Editing a minibinder against a phage protein

The target was a phage protein from bacteria, or possibly one domain of it, and the binder was an 89-residue minibinder.

Target sequence: MGLMDLVKKAFLGATDEENRKNKAKMRAIFNESVPNGDDYKLIYCHSEDTTNAVVVKVTKHNNFIVGYKEGEVVVIPVNPDLLDYGKAIIFNRKNESHTDASFGFCKVSNPETTLYFHPITYEPALGGKGKYSVAVTQSSVEVSEFKKFFKKGL

Starting binder sequence: SNEMLRLLRSIDDLKRIIADFKENVKTERNKRVVEELQKIAEKLEEMARRGEGNTEEFKRLAYKIARTLREIAGDLKGVGYDVEILAYN

This is the structural model for those sequences.
Amino acid sequence: MGLMDLVKKAFLGATDEENRKNKAKMRAIFNESVPNGDDYKLIYCHSEDTTNAVVVKVTKHNNFIVGYKEGEVVVIPVNPDLLDYGKAIIFNRKNESHTDASFGFCKVSNPETTLYFHPITYEPALGGKGKYSVAVTQSSVEVSEFKKFFKKGL
Amino acid sequence: SNEMLRLLRSIDDLKRIIADFKENVKTERNKRVVEELQKIAEKLEEMARRGEGNTEEFKRLAYKIARTLREIAGDLKGVGYDVEILAYN
């Protein structure tokens, strides 16, 4: 496999049947939780929280379904295999929400809540990050579009 | 002392970790196990305040919490915890 094939895969996105099934499941979860869910583009995102305490180092892996459209972001916390999920958190101008994208993270906030996360590319974010698989990967194009939306603001 | 204060803050962090596990365990068995870990963490704090943070009993209790958290984390793969056990100095 040559370098150009790798570049083409990065731009075309994941074609794995398991990934397609999980993207469909991600959409089903979102549409169950959010009215008119088909109006939103969806991106699977991840964050890590690490704490050292006495004789343990604990890393908590947080996973999110992030839906976005002009003027609104909705975040649903999920477990890594999409078998369980939390309540949707809505961010728009009505609740004074803001988005940004900086080096190494995407951010969404309102006066009560701030969330930081990374969108997952078609390559898993499992390099040095450890032992957990991710349910969904996205193409570089999908991730770039997501970051541009977050940088633009609500 | 500075060392005692550092240990007490570390025990506070441990208590927060245990409380987070309590929010995420599903079975009544694991809920009871995590509640026992909370009691052990309170004992670690009491021992640290008495200057007993370097005793073999303190180490034994601390590692009991660590091994138990790692076992529970293994049962909760869908919740996304990695637990690494560290050397105590």
């Amino acid at each position: 496999m040559g370098l150009m094939d790798l570049v083409k895969k990065a731009f075309l996105g994941a074609t794995d049947e398991e990934n397609r099934k999980n993207k469909a499941k991600m959409r089903a979860i979102f549409n169950e939780s959010v009215p008119n869910g088909d109006d939103y583009k969806l991106i699977y995102c991840h964050s890590e929280d690490t704490t050292n305490a006495v004789v343990v180092k604990v890393t908590k892996h947080n996973n999110f379904i992030v839906g976005y459209k002009e003027g609104e972001v909705v975040v649903i916390p999920v477990n890594p295999d999409l078998l369980d999920y939390g309540k949707a958190i809505i961010f728009n101008r009505k609740n004074e929400s803001h988005t940004d994208a900086s080096f190494g993270f995407c951010k969404v906030s309102n006066p009560e809540t701030t969330l930081y996360f990374h969108p997952i590319t078609y390559e898993p974010a499992l390099g040095g990050k450890g032992k957990y698989s991710v349910a969904v990967t996205q193409s570089s194009v999908e991730v770039s579009e997501f970051k541009k939306f977050f940088k633009k603001g609500l | 002392s500075n060392e005692m204060l550092r240990l007490l803050r570390s025990i506070d962090d441990l208590k927060r970790i245990i409380a987070d596990f309590k929010e995420n365990v599903k079975t009544e068995r694991n809920k009871r196990v995590v509640e026992e870990l909370q009691k052990i963490a309170e004992k670690l704090e009491e021992m640290a305040r008495r200057g007993e943070g370097n005793t073999e009993e303190f180490k034994r209790l601390a590692y009991k919490i660590a091994r138990t958290l790692r076992e529970i984390a293994g049962d909760l793969k869908g919740v996304g915890y990695d637990v690494e056990i560290l050397a105590y100095n």

The site centred on target residues Thr51 to His61, two strand segments joined by a hydrophobic loop at Val54 and Val55, with target Tyr132 nearby. The binder paired its own strand with this stretch through backbone hydrogen bonds and laid its first and third helices against the exposed side chains. All structures and binding outcomes here were computed, not measured.

Each mutant was made from the running best, initially the starting design, and compared with it.

1. The first mutant combined Asp13Asn, Gly78Ile and Tyr88Leu. Binder Asp13, in the first helix, had rested on target Thr51; in the binder's loops, Gly78 had grazed target Asn79 and Pro80, and Tyr88 had covered target Val54 and Val55. Predicted affinity increased, and all three edits entered the running best. Asn13 added contact with target Ala53 and a hydrogen bond to the backbone of target Asn52, Ile78 settled against target Pro77, Val78 and Tyr85, and Leu88 kept only target Val55. Both the hydrophobic packing and the hydrogen bond plausibly helped, but their shares could not be separated.

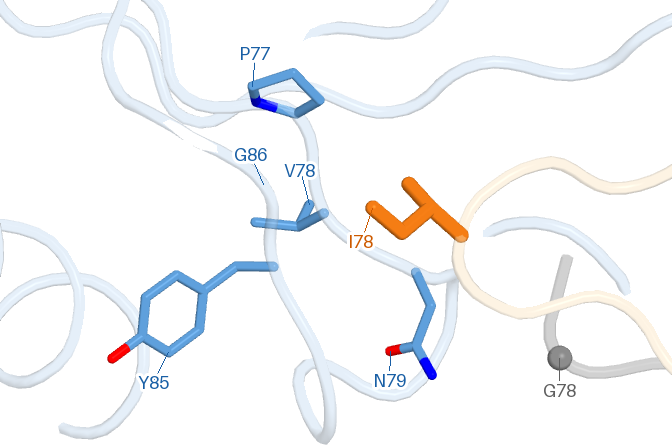
Gly78Ile, with the old binder laid onto the new pose, the old residue in gray, the new in orange, and target Pro77, Val78 and Tyr85 among the residues in blue. Throughout, dashed lines are the polar contacts of just the one model drawn; the text counts only contacts that most of the models share.

2. Ala62Phe enlarged a third-helix residue that touched target Val55, and Ile78Phe replaced the isoleucine lying on target Pro77, Val78 and Tyr85. Predicted binding was greatly reduced, and the mutant was dropped. Phe62 still met target Val55, but Phe78 lay against target Asp84, Tyr85 and Gly86, and binder Ser10 and Leu14 lost their hold on target Val54. One or both rings may have been too bulky for the original fit.

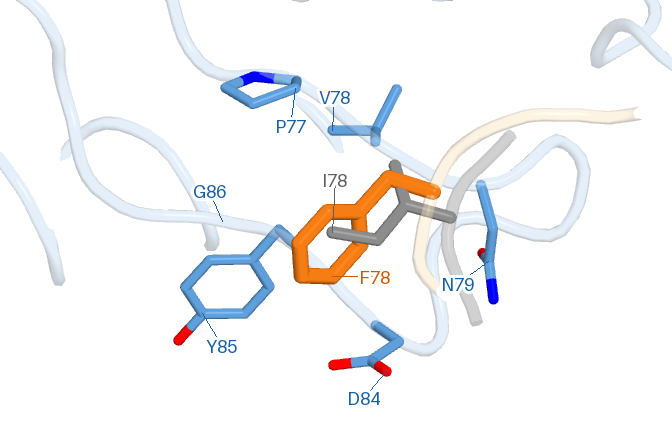
Ile78Phe beside target Pro77, Val78, Asp84, Tyr85 and Gly86.

3. Tyr63Arg and Ala66Pro both fell in the third helix, where Tyr63 had leaned on target Val55 and Ala66 had only brushed target Val55 and Val56. Predicted affinity was lower, so neither was kept. Pro66 reached target Val55, but Arg63 found no stable partner. Despite some gains elsewhere, binder Phe58 and Ala62 left the target's valine loop, and binder Asp20 lost its salt bridge to target Lys60. Proline may have distorted the helix, and arginine probably suited a valine surface poorly.

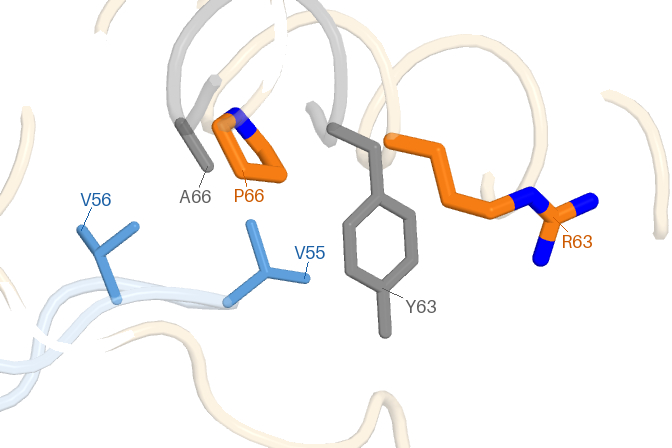
Ala66Pro and Tyr63Arg with target Val55 and Val56.

4. Ile78Val shortened the side chain on target Pro77, Val78 and Tyr85. It came with Leu86Phe, at a loop residue that contacted target Val55, Val56 and Lys57 and bonded to the backbone of the first of these. Predicted binding was essentially unchanged, and the running best stood. Both new residues preserved the old contacts, Val78 added target Asp84, and binder Glu84 gained a salt bridge to target Lys57. These hydrophobic replacements apparently did much the same job as the originals.

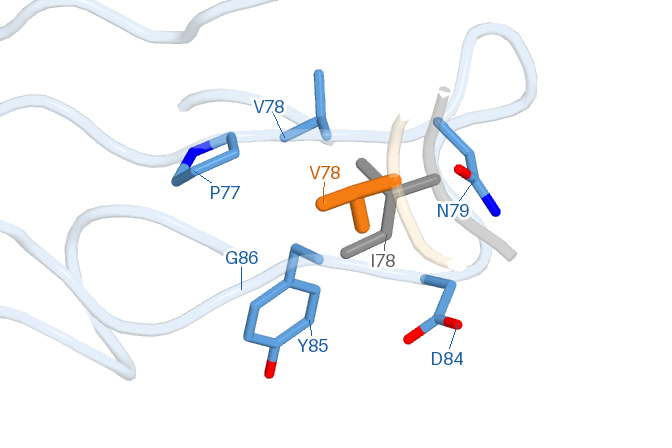
Ile78Val near target Pro77, Val78, Asp84 and Tyr85.

5. Lys77Asn and Ile78Ala changed neighbouring loop residues. Lys77 had skimmed target Asn79 and Asp84, while Ile78 had covered target Pro77, Val78 and Tyr85. Predicted affinity decreased, and the pair was set aside. Asn77 made the same faint contacts as lysine, whereas Ala78 scarcely reached target Val78 and Asn79. Lost hydrophobic packing at position 78 was the likelier cause, although it was not isolated.

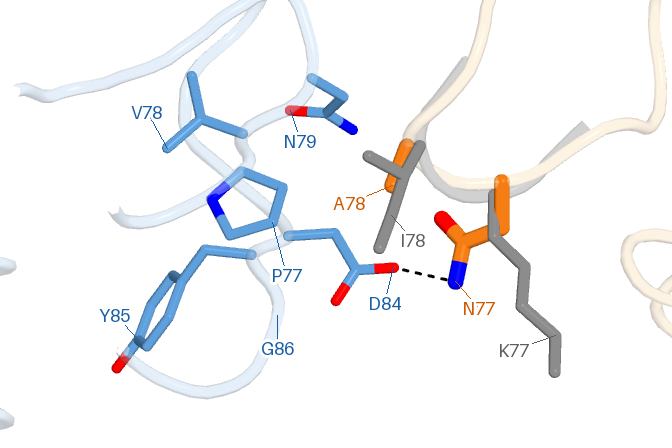
Ile78Ala and Lys77Asn with target Pro77, Val78, Asn79, Asp84 and Tyr85.

6. Tyr81His, Asp82Glu and Leu86Asp altered the binder's strand and the loop after it. Tyr81 had lain on target Val58 and Lys60, Asp82 had paired with the backbone of target Thr59 and hydrogen-bonded to target His61 and Tyr132, and Leu86 had covered target Val55 to Lys57. The mutant had lower predicted affinity and was discarded. The pose shifted: Glu82 now paired with target His61 and Asp86 with target Lys57, each two residues further along. His81 met target Lys60 and Asn62, and binder Ile78 lost target Pro77 and Val78. A charge in place of the leucine beside the target's valines may have encouraged the strand to slip.

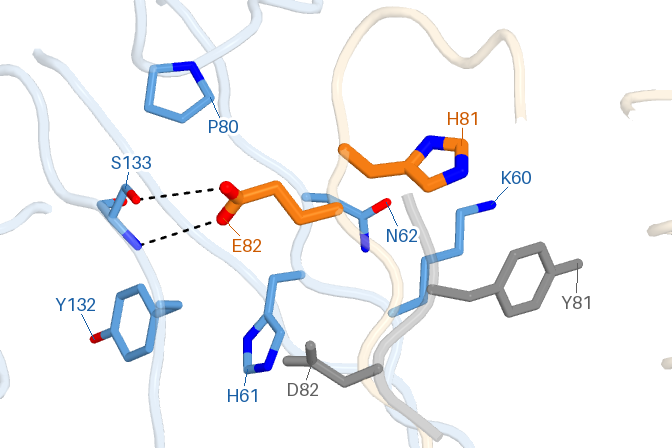
Asp82Glu and Tyr81His, with the old binder laid onto the new pose, near target Lys60, His61, Asn62, Pro80, Tyr132 and Ser133.

7. Asp20Ser replaced the first-helix residue that formed a salt bridge with target Lys60, and Asp82Leu replaced the one bonded to target Thr59, His61 and Tyr132. Predicted affinity decreased sharply, leaving the running best in place. No reliable pose emerged, so the new contacts could not be read. Removing the salt bridge, the side-chain hydrogen bonds or both may have been responsible.

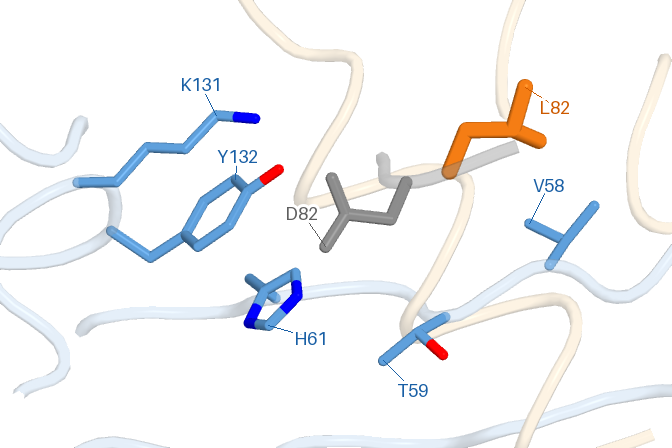
Asp82Leu, with the mutant laid onto the earlier design's pose, beside target Thr59, His61 and Tyr132.

8. Next came Phe58Leu and Ile78Thr. Binder Phe58, in the third helix, had pressed against target Val54, and Ile78 against target Pro77, Val78 and Tyr85. Predicted binding was reduced, and both edits were dropped. Leu58 made no lasting target contact, and Thr78 retained only target Tyr85. The lost nonpolar packing probably outweighed gains between binder Ala66 and target Val56 and between binder Glu84 and target Lys57.

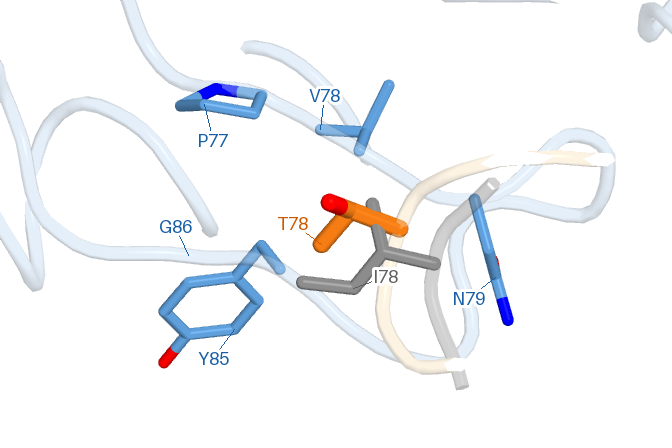
Ile78Thr with target Pro77, Val78 and Tyr85.

9. Ala66Lys changed the small residue at the fringe of target Val55 and Val56, and Val79Ile lengthened a loop residue resting on target Lys60. Predicted affinity was far lower, and the mutant went no further. Lys66 touched target Val55, while Ile79 had no consistent partner. Binder Phe58, Ala62 and Tyr63 all came off the valine loop, as binder Ile11, Phe21 and Ile65 picked up target contacts. This suggested that the helices had repacked, perhaps to accommodate the long, charged lysine.

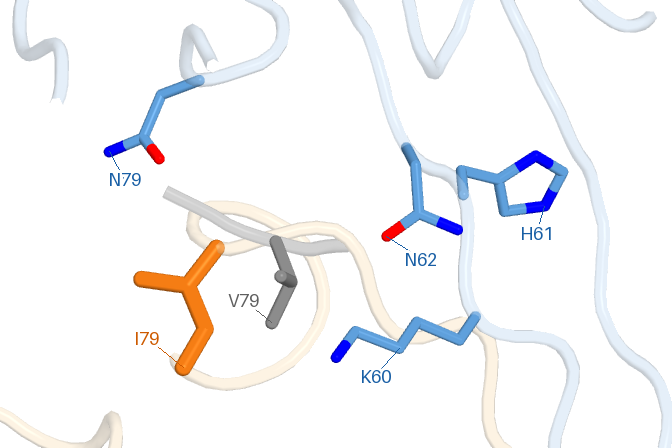
Val79Ile near target Lys60, His61, Asn62 and Asn79.

10. Asp20Trp, Lys77Tyr and Asp82Gln were made together. Asp20 had paired with the charge of target Lys60, Lys77 had grazed target Asn79 and Asp84, and Asp82 had bonded to target Thr59, His61 and Tyr132. A large decrease in predicted affinity ruled the mutant out. Trp20 lay on target Thr51 with no salt bridge, Tyr77 hardly met target Asp84, and Gln82 kept target Thr59 and His61 but lost Tyr132. As in mutant 7, both aspartates were gone, which suggested that at least one mattered.

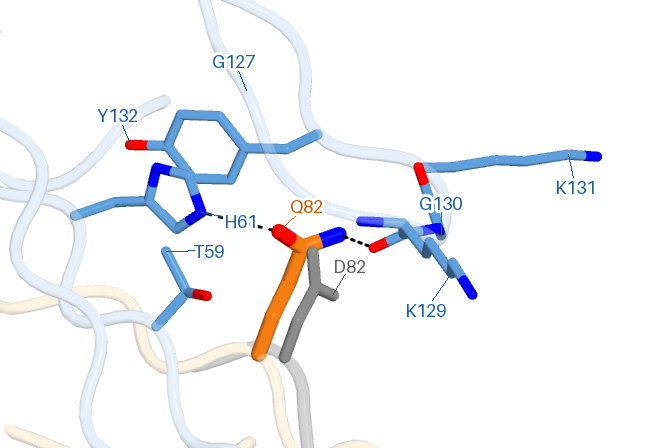
Asp82Gln with target Thr59, His61, Lys131 and Tyr132.

11. Thr27Ser and Ala87Pro changed two loop residues that had no stable contact with the target. Predicted binding was improved, and this mutant became the running best. Neither new residue engaged the target, so the contacts did not explain the result. Proline restricts the backbone and might have steadied the loop between binder Leu86 and Leu88, but a contribution from Ser27 could not be excluded.

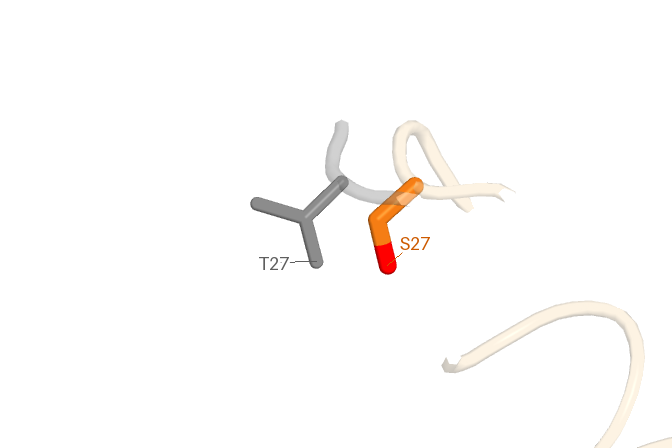
Thr27Ser, with no target residue close enough to be drawn.

12. Asn54Asp and Leu76Thr also fell at binder loop positions without a regular target partner. Predicted affinity was higher, and both edits were carried forward. The new residues made no lasting target contact either, although binder Lys77 now rested on target Asp84 and binder Tyr81 lost target Val58. A small adjustment of the loop around Thr76 was possible, but the cause remained unclear.

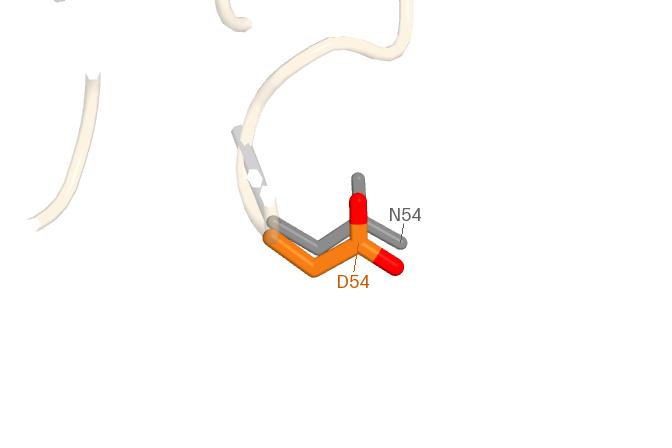
Asn54Asp, with no target residue near enough to show.

13. Ala62Ser added a hydroxyl beside target Val55, and Asp82Glu lengthened the residue that now paired with target Thr59 and leaned on target Tyr132. Predicted affinity stayed about the same, so the running best was retained. Both residues kept those contacts and Glu82 added a hydrogen bond to target His61, while binder Ser10 lost its packing against target Val54. Serine seemed small enough for position 62. Glutamate left the strand pairing intact here, so it was unlikely to have caused the slip in mutant 6 by itself.

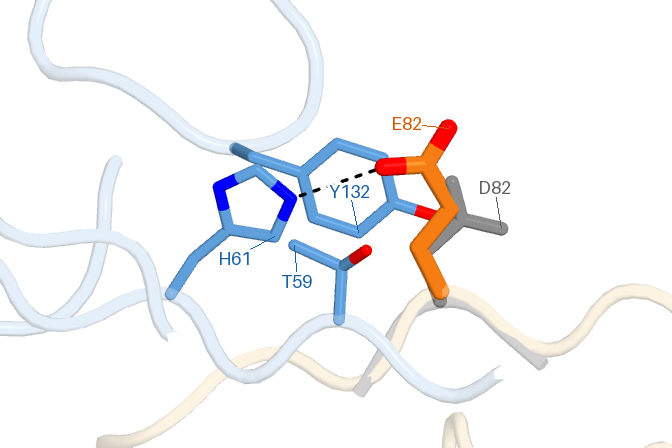
Asp82Glu beside target Thr59, His61 and Tyr132.

14. Ile11Val trimmed a first-helix residue at the edge of target Val54, and Asp82Lys reversed the charge next to target Thr59 and Tyr132. Predicted binding was practically unchanged, and neither edit was adopted. Val11 remained peripheral, and Lys82 kept both the backbone pairing and the packing. A negative charge at position 82 thus appeared dispensable, pointing toward Asp20 as the more important loss in mutants 7 and 10.

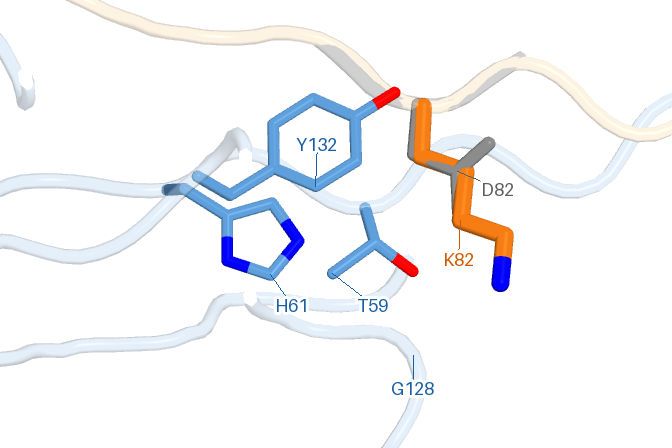
Asp82Lys with target Thr59, His61, Gly128 and Tyr132.

15. Ile11Tyr and Val83Leu enlarged two side chains. Ile11 had brushed target Val54, and Val83, in the strand, had sat on target Val58. There was no clear change in predicted affinity, and the running best remained. Tyr11 still only grazed target Val54, while Leu83 reached target Val56 as well as Val58. Position 11 probably lay too far out to matter much, and the added contact at 83 brought no evident benefit.

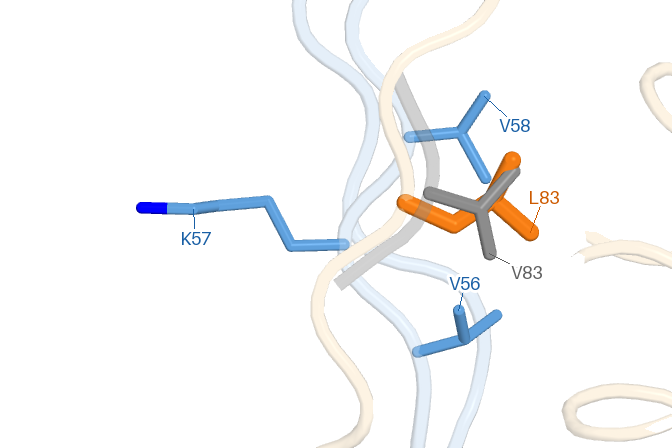
Val83Leu near target Val56, Lys57 and Val58.

16. This mutant carried Arg16Ser, Lys77Tyr and Leu88Ile. Arg16 had skimmed target Thr51, Lys77 had touched target Asp84 and bonded through its backbone to target Asn79, and Leu88 had lain on target Val55. Predicted affinity held roughly level, and the edits were not kept. Ser16 had no stable contact, while Tyr77 and Ile88 reproduced the old ones, which probably explained the similar result.

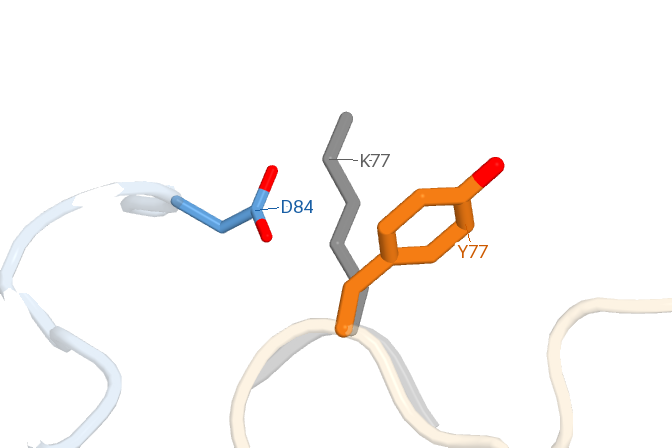
Lys77Tyr with target Asp84.

17. Ala66Thr, Lys77Thr and Asp82His replaced residues that had contacted, respectively, target Val56, target Asn79 and Asp84, and target Thr59 and Tyr132. Predicted binding was about the same, and the running best stood. Thr66 stayed on target Val56, Thr77 kept only the backbone bond to target Asn79, and His82 added a hydrogen bond to target Tyr132. Binder Ala62 lost target Val55. Small gains and losses may have cancelled, and threonine seemed easier to fit at 66 than proline or lysine.

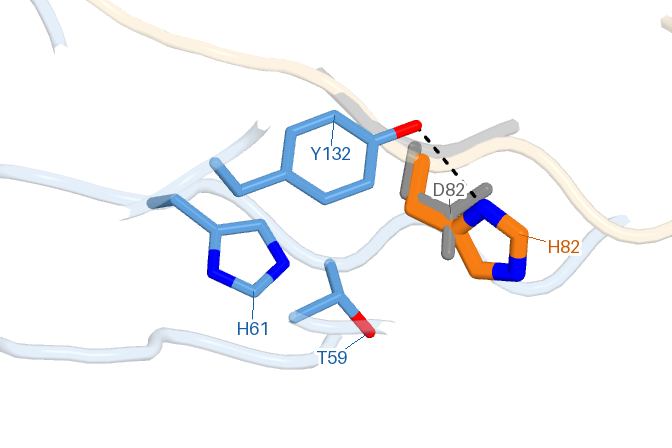
Asp82His beside target Thr59, His61 and Tyr132.

The overall best was mutant 12, which carried Asp13Asn, Thr27Ser, Asn54Asp, Leu76Thr, Gly78Ile, Ala87Pro and Tyr88Leu. Its predicted affinity was far higher than that of the starting design, and its interface was modelled with confidence.

Final binder sequence: SNEMLRLLRSIDNLKRIIADFKENVKSERNKRVVEELQKIAEKLEEMARRGEGDTEEFKRLAYKIARTLREIAGDTKIVGYDVEILPLN

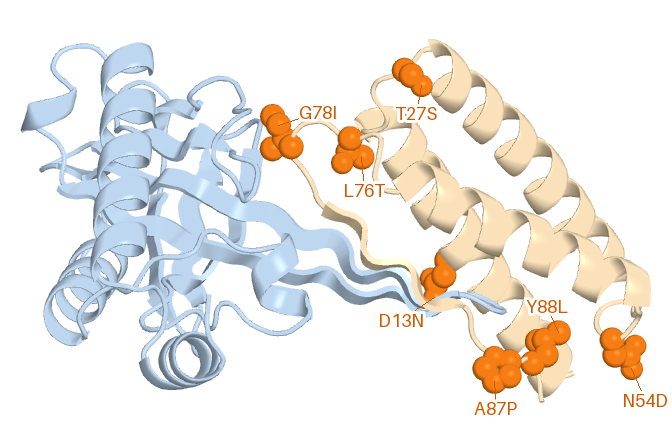
The whole final complex, with the target in pale blue, the binder in pale orange and the side chains that differ from the start as orange spheres.

Against this target, the predictions favored a binder whose backbone at positions 80, 82, 84 and 86 paired with target His61, Thr59, Lys57 and Val55, respectively. Position 82 accepted aspartate, glutamate, lysine or histidine, while 83 and 86 suited hydrophobic side chains. The target's valine loop was best enclosed by binder Ser10, Leu14, aromatic residues at 58 and 63, small ones at 62 and 66, and leucine or isoleucine at 88.

Around that core, the predictions favored isoleucine or valine at binder position 78 for the patch of target Pro77, Val78 and Tyr85, and aspartate at 20 opposite target Lys60. The best design also had Asn13 bonded to the backbone of target Asn52, along with loop edits whose predicted benefit the contacts left unexplained. Since edits always came in groups, each of these preferences was an inference. With that caution, the predictions argued against a large ring at binder position 62, arginine at 63, proline or lysine at 66, a tiny, polar or aromatic residue at 78, aspartate at 86, and giving up the salt bridge at 20.